# A nanobody against a polymerase beta nucleotidyltransferase domain-containing protein

Our target is the polymerase beta nucleotidyltransferase domain-containing protein of Candidatus Melainabacteria bacterium GWF2_37_15: MTAKAEKIAEELRNSLKEREDFEGLYLYGSQAKGTQHEDSDIDIAGVFIQDVSYDREITLKVYDIDLKHDIVIDFQRVTKEQLIQNPVYFNEIKKGKYYGR

Here is the starting nanobody, numbered sequentially along the chain: QVQLVESGGGLVQAGGSLRLSCAASGRSFRTLGMGWFRQAPGKERDIVAAIFGDESLTYYADSVKGRFTISRDNAKNTVYLQMNSLKPEDTAVYYCNAIVSDPDSGRKYISWGQGTQVTVSS

Predicted structure:
């Protein structure tokens, strides 16, 4: 897990933490396992109480962090219900590091 | 690497209009989002407008809402900024960017244009 990826995850968590529907996020995938390559994507799953697929504020906050750090976050927006209904996907995500609200 | 070229800047009187274009060139690629930014002398580069996905999700800075419209033409790989009711405080170098996905490698990256000057005289 790289210091840059952890910094990015913390900044994104901090930008979302005032939202009532935000519960936390996972940094997962190659960045979490330490198997990243030179141009590996940063995989983050944001956990929300409700479906926020089209929320402009979240999209803009991710975009702002992408531009600040010159990277592209592969950002997934999930609910707890969706994680329970897809245990293979949830198992991959929860191998990552959790950043609570 | 995708190259972005801005055009359409110039000198215009307050109350006037300009249409900026940002054309993407290079090999086949997919844009995941495109944005317009501006930088006035001595100031930081600020977001003006952005468009994501299939044009269903747009963002505008409060200072330009109702006056500026972002749009894109996917067939031409071009994003536009229609600027109406221009004010002297809109004077800046305008930059576009794109979040690009290379379909061959799957690599994602950000590309920036070189900028186009907009000057609004009072």
């Amino acid at each position: 897990m790289t210091a840059k990826a952890e910094k990015i995850a913390e900044e994104l968590r901090n930008s979302l933490k005032e939202r009532e529907d935000f519960e936390g996020l996972y940094l997962y995938g190659s960045q979490a396992k330490g198997t990243q390559h030179e141009d590996s994507d940063i995989d983050i799953a944001g956990v929300f109480i409700q479906d926020v697929s089209y929320d402009r504020e979240i999209t803009l906050k991710v975009y702002d962090i992408d531009l600040k750090h010159d990277i592209v976050i592969d950002f997934q927006r999930v609910t707890k219900e969706q994680l329970i209904q897809n245990p293979v996907y949830f198992n991959e995500i929860k191998k990552g590091k959790y950043y609570g609200r | 690497q995708v190259q972005l070229v801005e055009s359409g800047g110039g000198l215009v009187q307050a109350g006037g209009s300009l249409r900026l274009s940002c054309a993407a060139s290079g090999r086949s690629f997919r844009t995941l989002g495109m944005g317009w930014f501006r930088q006035a002398p001595g100031k930081e580069r600020d977001i003006v407008a952005a468009i994501f996905g299939d044009e269903s999700l747009t963002y505008y800075a409060d200072s330009v809402k109702g006056r500026f419209t972002i749009s894109r033409d996917n067939a031409k790989n071009t994003v536009y900024l229609q600027m109406n009711s221009l004010k002297p405080e809109d004077t800046a170098v305008y930059y576009c960017n794109a979040i690009v996905s290379d379909p061959d490698s799957g690599r994602k990256y950000i590309s920036w244009g070189q900028g186009t000057q907009v000057t609004v005289s009072s």

Every structure and binding change we discuss is a computer prediction, not an experimental observation.

## The CDR2 and CDR3 contacts

Let's talk about L57Y/I110V. The binder's L57, in CDR2, rests against the target's R56 and T59, while I110, in CDR3, lies on the target's D66, L67 and D70. The pair is predicted to hurt binding badly compared with the template, our best design so far. No reliable pose emerges. Valine may be too short for its patch, but we cannot separate the two replacements.

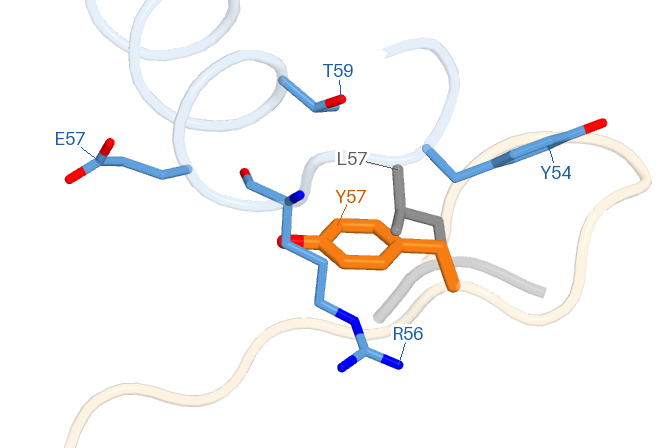
L57Y overlaid on the template's pose near the target's R56 and T59, with the old side chain gray, the new one orange and target residues blue. Throughout, dashed lines are the polar contacts of just the one model drawn; a bond that most other predictions lack is treated as absent in the text.

Next is L57S/K108I. Besides L57, this changes CDR3's K108, which touches the target's V72 and forms a salt bridge with its D74. With these included, the binder is expected to fall far short of the template. The model cannot place it with confidence. Serine offers little packing surface and isoleucine has no charge, so either could contribute.

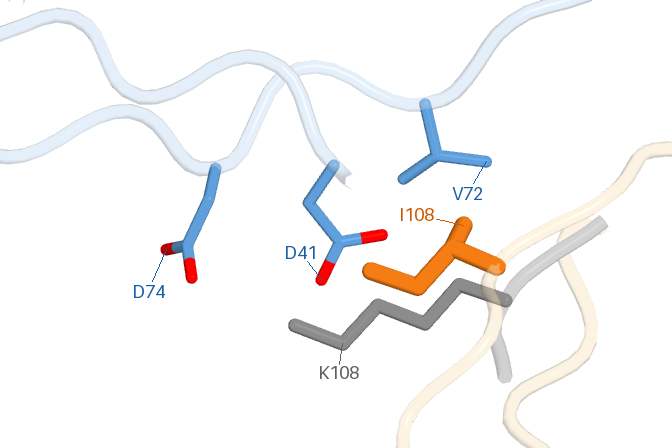
K108I overlaid on the template's pose, with the target's D41, V72 and D74.

## Around the target's Y63

Round three is A50Y/F52L. Both CDR2 residues lean on the target's helical Y63, and F52 also reaches its T59. Modeling suggests that the binder loses a great deal of affinity. There is no dependable structure to inspect, though a tyrosine plausibly crowds a space that alanine fits.

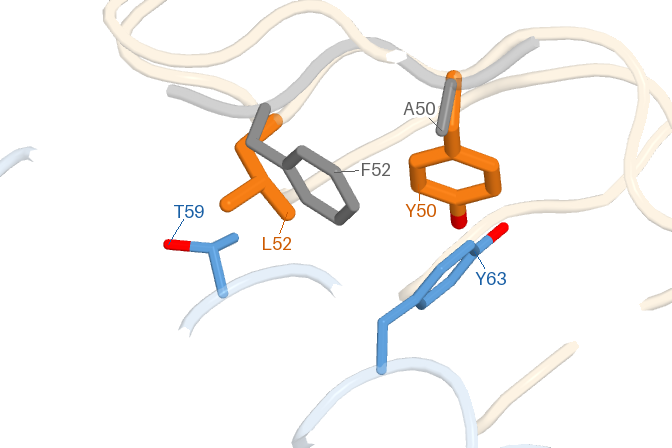
A50Y/F52L overlaid on the template's pose, with the target's T59 and Y63.

Now take F52L with N97Y, which replaces a CDR3 asparagine that hydrogen-bonds to the target's Y63. The predicted effect on binding is detrimental. L52 keeps Y63 but loses T59, and Y97 trades the hydrogen bond for packing on the target's L67. Nearby contacts shuffle, and the binder's W112 gains a hydrogen bond to the target's D70. The gains apparently do not cover the losses.

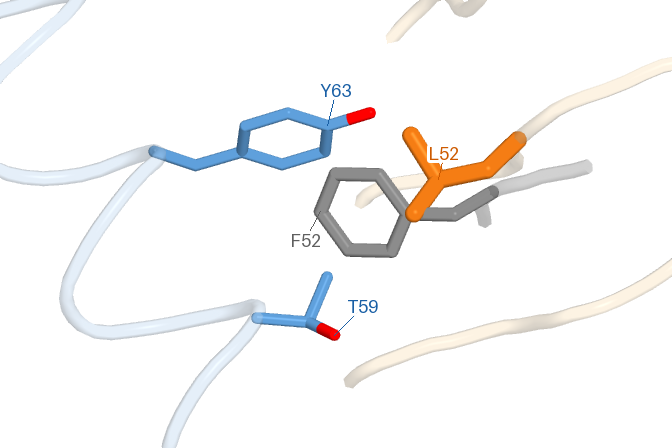
F52L beside the target's T59 and Y63.

Let's turn to I99F alone. This CDR3 isoleucine sits against the target's Y63 and V72. The replacement is predicted to hurt binding severely, and no trustworthy pose remains. Since nothing else changes, we can infer that this spot probably lacks room for an aromatic ring.

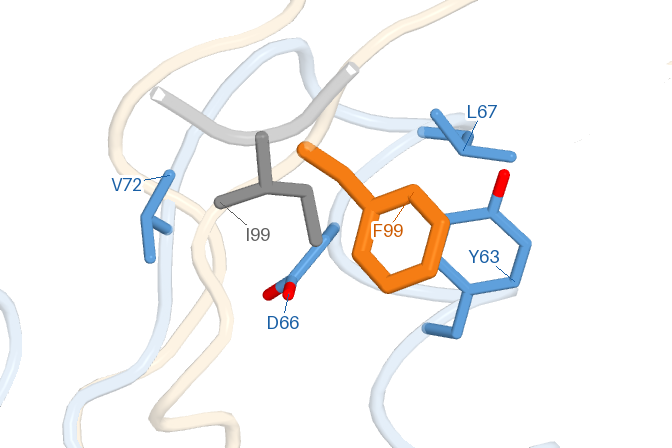
I99F overlaid on the template's pose, with the target's Y63, D66, L67 and V72.

Round six, F52H/I110V, alters the ring on the target's T59 and Y63 and the isoleucine on its D66, L67 and D70. A binder carrying both is expected to underperform the template by a wide margin. Its placement is uncertain. Histidine is more polar than phenylalanine and valine is smaller than isoleucine, so both may weaken hydrophobic packing.

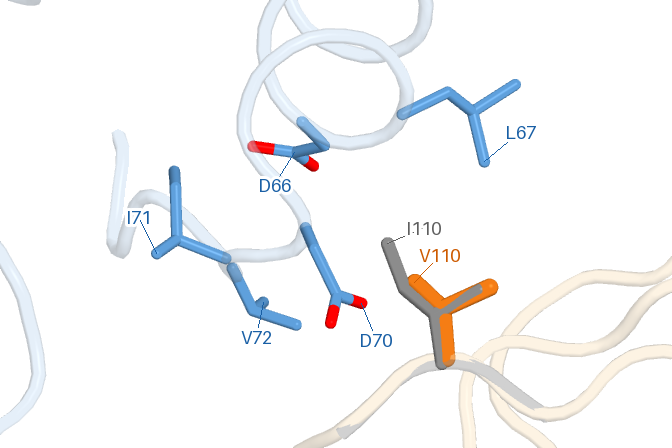
I110V overlaid on the template's pose, with the target's D66, L67, D70 and V72.

## The flanking contacts and CDR1

With L57I/I110V, we make two conservative replacements, at the leucine on the target's R56 and T59 and again at I110. Modeling suggests a steep loss of affinity, with no convincing binding arrangement. I110V has now appeared with three different partners and the same result, which makes it a suspect, although it is never tested alone.

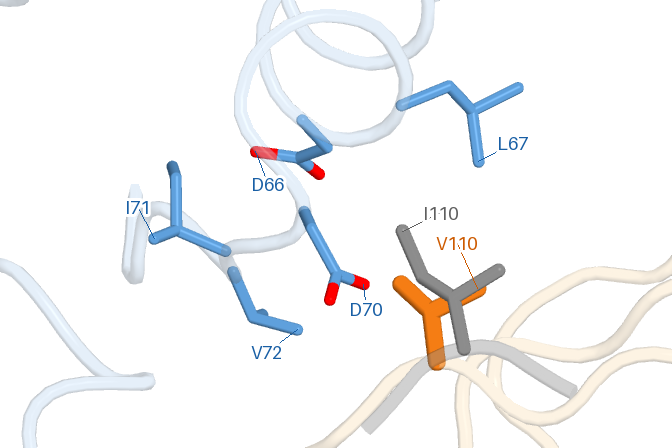
I110V with the target's D66, L67, D70, I71 and V72.

Consider T58Q/Y59W, in CDR2. The backbone of the binder's T58 hydrogen-bonds to the target's R56, and Y59 covers the target's L60. The computed effect on binding is unfavorable. Both interactions survive, as we might expect for a backbone bond and an aromatic swap, so the contacts do not explain the drop.

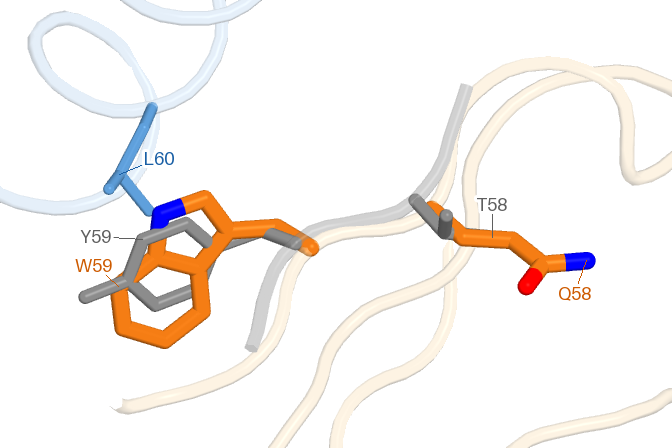
T58Q/Y59W, with the target's L60.

Let's look at M34R, in CDR1, where methionine only grazes the target's Y63. It is predicted to hurt binding. Arginine makes the same marginal contact, leaving us no clear explanation at the interface.

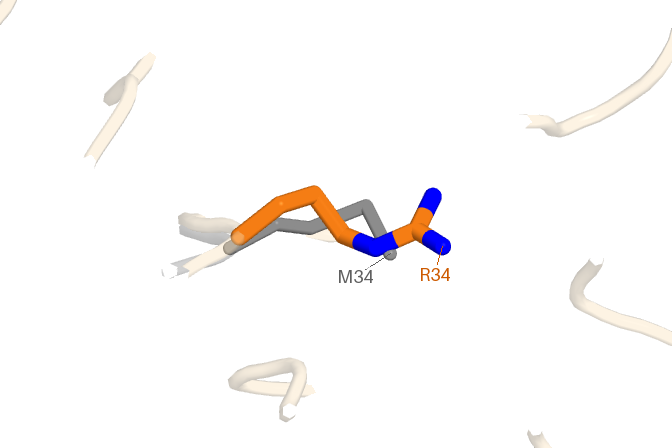
M34R, with no target residue close enough to be drawn.

Round ten, A50V/K108E, changes the alanine against the target's Y63 and the lysine paired with its D74. As long as both are included, the binder is expected to trail the template badly. The model finds no credible pose. Glutamate would likely repel D74, and valine may crowd Y63.

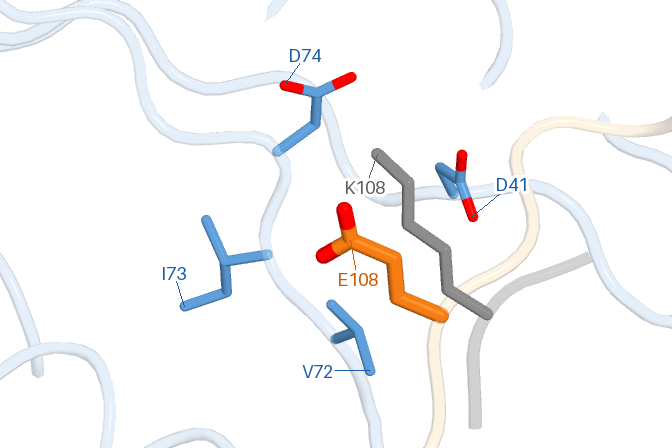
K108E overlaid on the template's pose, with the target's D41, V72 and D74.

Then comes L57Y/N97F, replacing the leucine on the target's R56 and T59 and the asparagine bonded to its Y63. Modeling suggests that affinity falls sharply, and the pose is unresolved. Phenylalanine cannot make asparagine's hydrogen bond, a plausible cost, but the pairing prevents us from assigning blame.

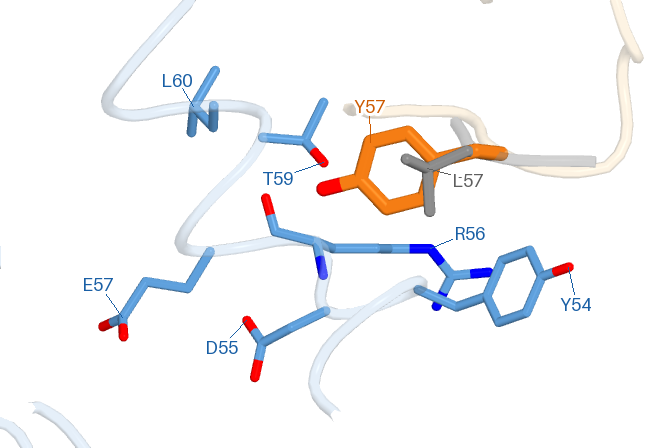
L57Y overlaid on the template's pose, with target residues including R56, T59 and L60.

## CDR1 and CDR2

In G33A/L57Y, the same replacement beside the target's R56 and T59 joins one at a CDR1 glycine that has no consistent target contact. The predicted effect on binding is favorable, and this becomes our template. Y57 retains both contacts, and A33 just brushes the target's Y63. Tyrosine may offer arginine a broad surface, and alanine may steady the loop. Neither earns sole credit, but tyrosine's earlier showings evidently depend on its partners.

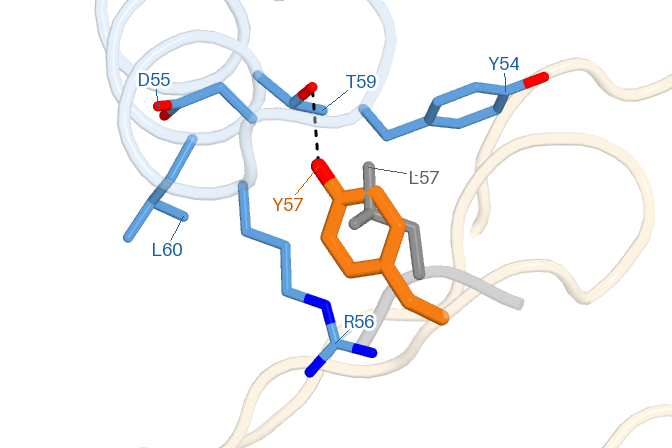
L57Y with the target's Y54, D55, R56, T59 and L60.

Let's talk about Y57E/I99V. The binder's Y57 lies on the target's R56 and T59, and I99 on its Y63 and V72. The pair is predicted to hurt binding greatly. V99 keeps both neighbors, while E57 loses R56 despite their opposite charges. That suggests packing matters more than charge at position 57, though valine may share the responsibility.

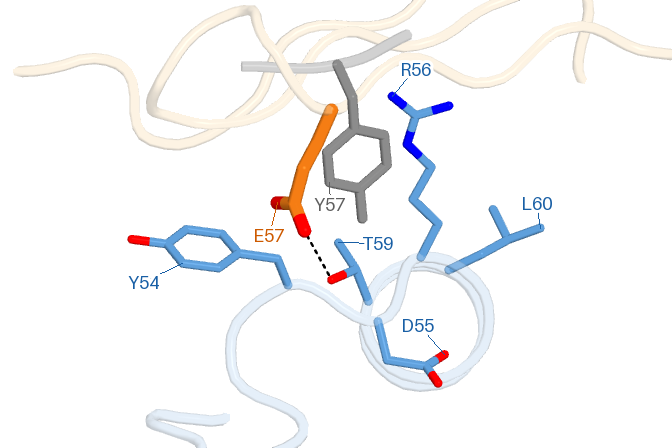
Y57E among target residues including D55, R56 and T59.

Now G53I, at a CDR2 glycine with no regular contact with the target. With it included, the binder is expected to outbind the template, so we carry it forward. Isoleucine makes no lasting contact either. However, the binder's F52 now reaches the target's L60, and its E55 packs against and hydrogen-bonds to the target's T59. The likely explanation is a reshaped or stiffer loop that presents its neighbors better.

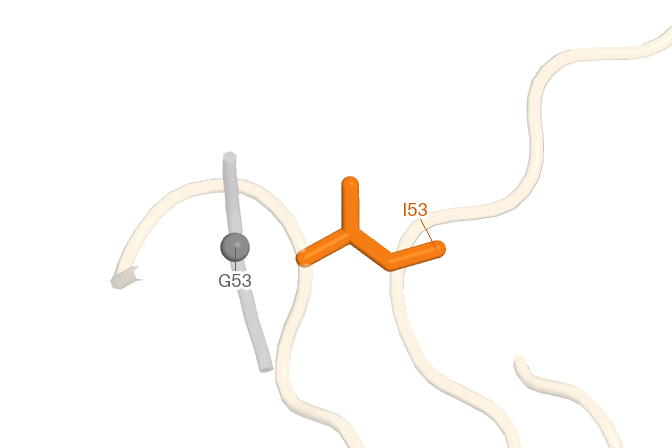
G53I, with no target residue near enough to be shown.

## CDR3 and its partners

Round fifteen is Y59F/K108N. In this template, the binder's Y59 rests on the target's L60 and K108 on its V72. Modeling suggests that the binder loses affinity. Both contacts persist, but the framework's W112 slips off the target's L67. That loss, or the missing positive charge near the target's aspartates, could be responsible.

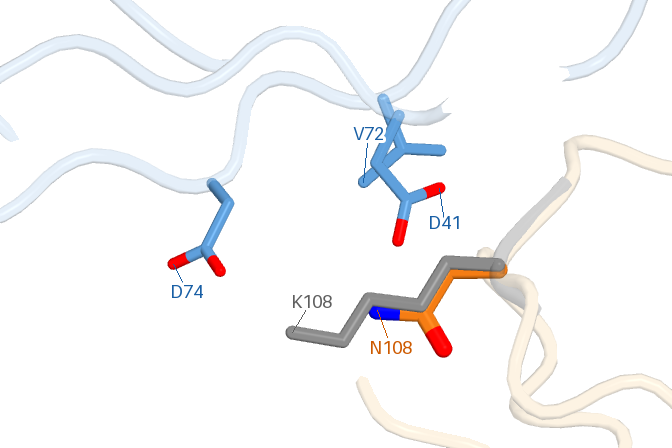
K108N with the target's D41, V72 and D74.

Next, M34R/I99T changes the methionine skimming the target's Y63 and the isoleucine on its Y63 and V72. The computed effect on binding is beneficial, and the pair enters the template. R34 has no persistent contact, T99 keeps only V72, and the binder's I110 leaves the target's D70. These lost contacts do not explain a gain. M34R alone scored worse on an earlier template, so the benefit may come from the small, polar threonine, the combination or the changed background.

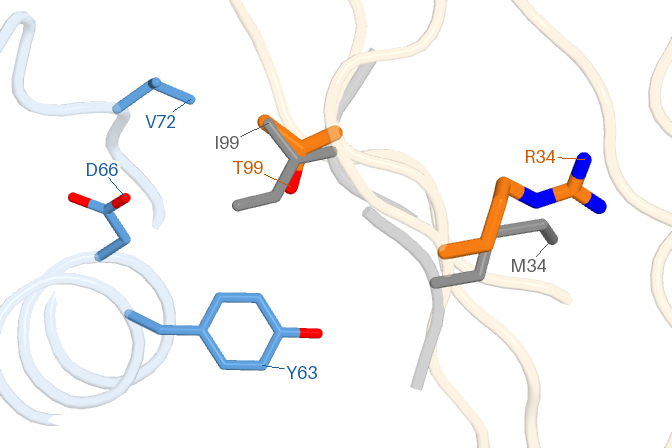
M34R/I99T with the target's Y63, D66 and V72.

Let's examine F52W/I110L. The binder's F52 now spans the target's T59, L60 and Y63, and I110 meets its D66, L67 and V72. The pair is predicted to hurt binding. W52 keeps the same neighbors, L110 adds the target's D70 and I71, and the binder's R107 and K108 gain contacts with the target's S40 and D41. But the binder's E55 lets go of T59, and N97 loses its bond to Y63. A wider footprint seemingly cannot make up for those hydrogen bonds.

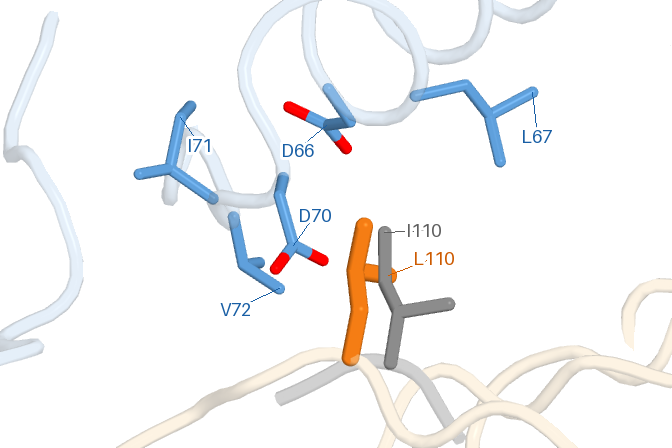
I110L with the target's D66, L67, D70, I71 and V72.

Consider K108L alone. Here the lysine touches the target's V72, forms a salt bridge with its D74 and makes a backbone hydrogen bond to its D41. With leucine in place, the binder is expected to lag far behind the template. The packing and backbone bond remain and only the salt bridge disappears, which strongly suggests that the charge matters.

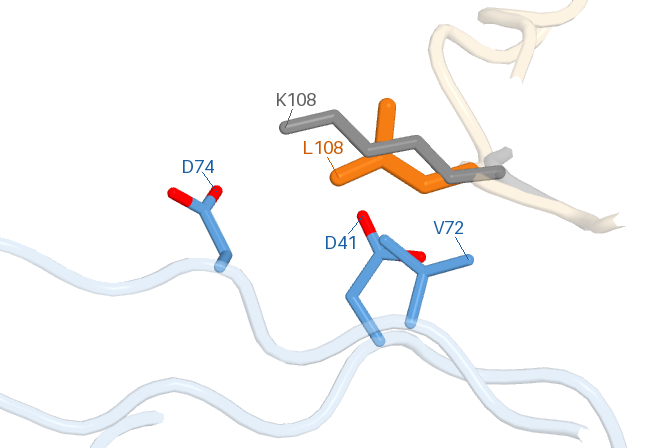
K108L with the target's D41, V72 and D74.

## What this target wants

The best design carries G33A/M34R/G53I/L57Y/I99T and is predicted to bind far better than the start, with a confidently modelled interface: QVQLVESGGGLVQAGGSLRLSCAASGRSFRTLARGWFRQAPGKERDIVAAIFIDESYTYYADSVKGRFTISRDNAKNTVYLQMNSLKPEDTAVYYCNATVSDPDSGRKYISWGQGTQVTVSS

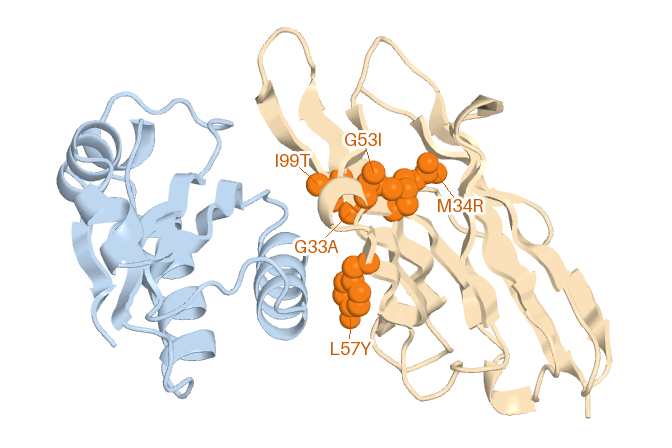
The whole final complex, with the target pale blue, the binder pale orange and side chains that differ from the start as orange spheres.

The predictions favor hydrophobic packing around the target's Y63 and L67, supplied by the binder's F37, I47, A50, F52, I110 and W112, with N97 hydrogen-bonding to Y63. They favor keeping position 50 small, phenylalanine at 52 and isoleucine at 110, although the evidence there comes from paired replacements.

Along the target's R56, T59 and L60, the preferred design uses tyrosines at binder positions 57 and 59, while E55 forms a salt bridge with R56 and a hydrogen bond to T59. Residues with little or no contact count too: isoleucine at 53 appears to position CDR2, and A33 and R34 come along in favorable pairs.

In CDR3, the predictions favor a compact side chain such as threonine at 99, against the target's V72, and lysine at 108, facing its D74, with the binder's R107 lying on the target's D39. They argue against removing or reversing the charge at 108, putting aromatic rings at 97 or 99, shortening I110, or trading hydrogen bonds for a larger contact area.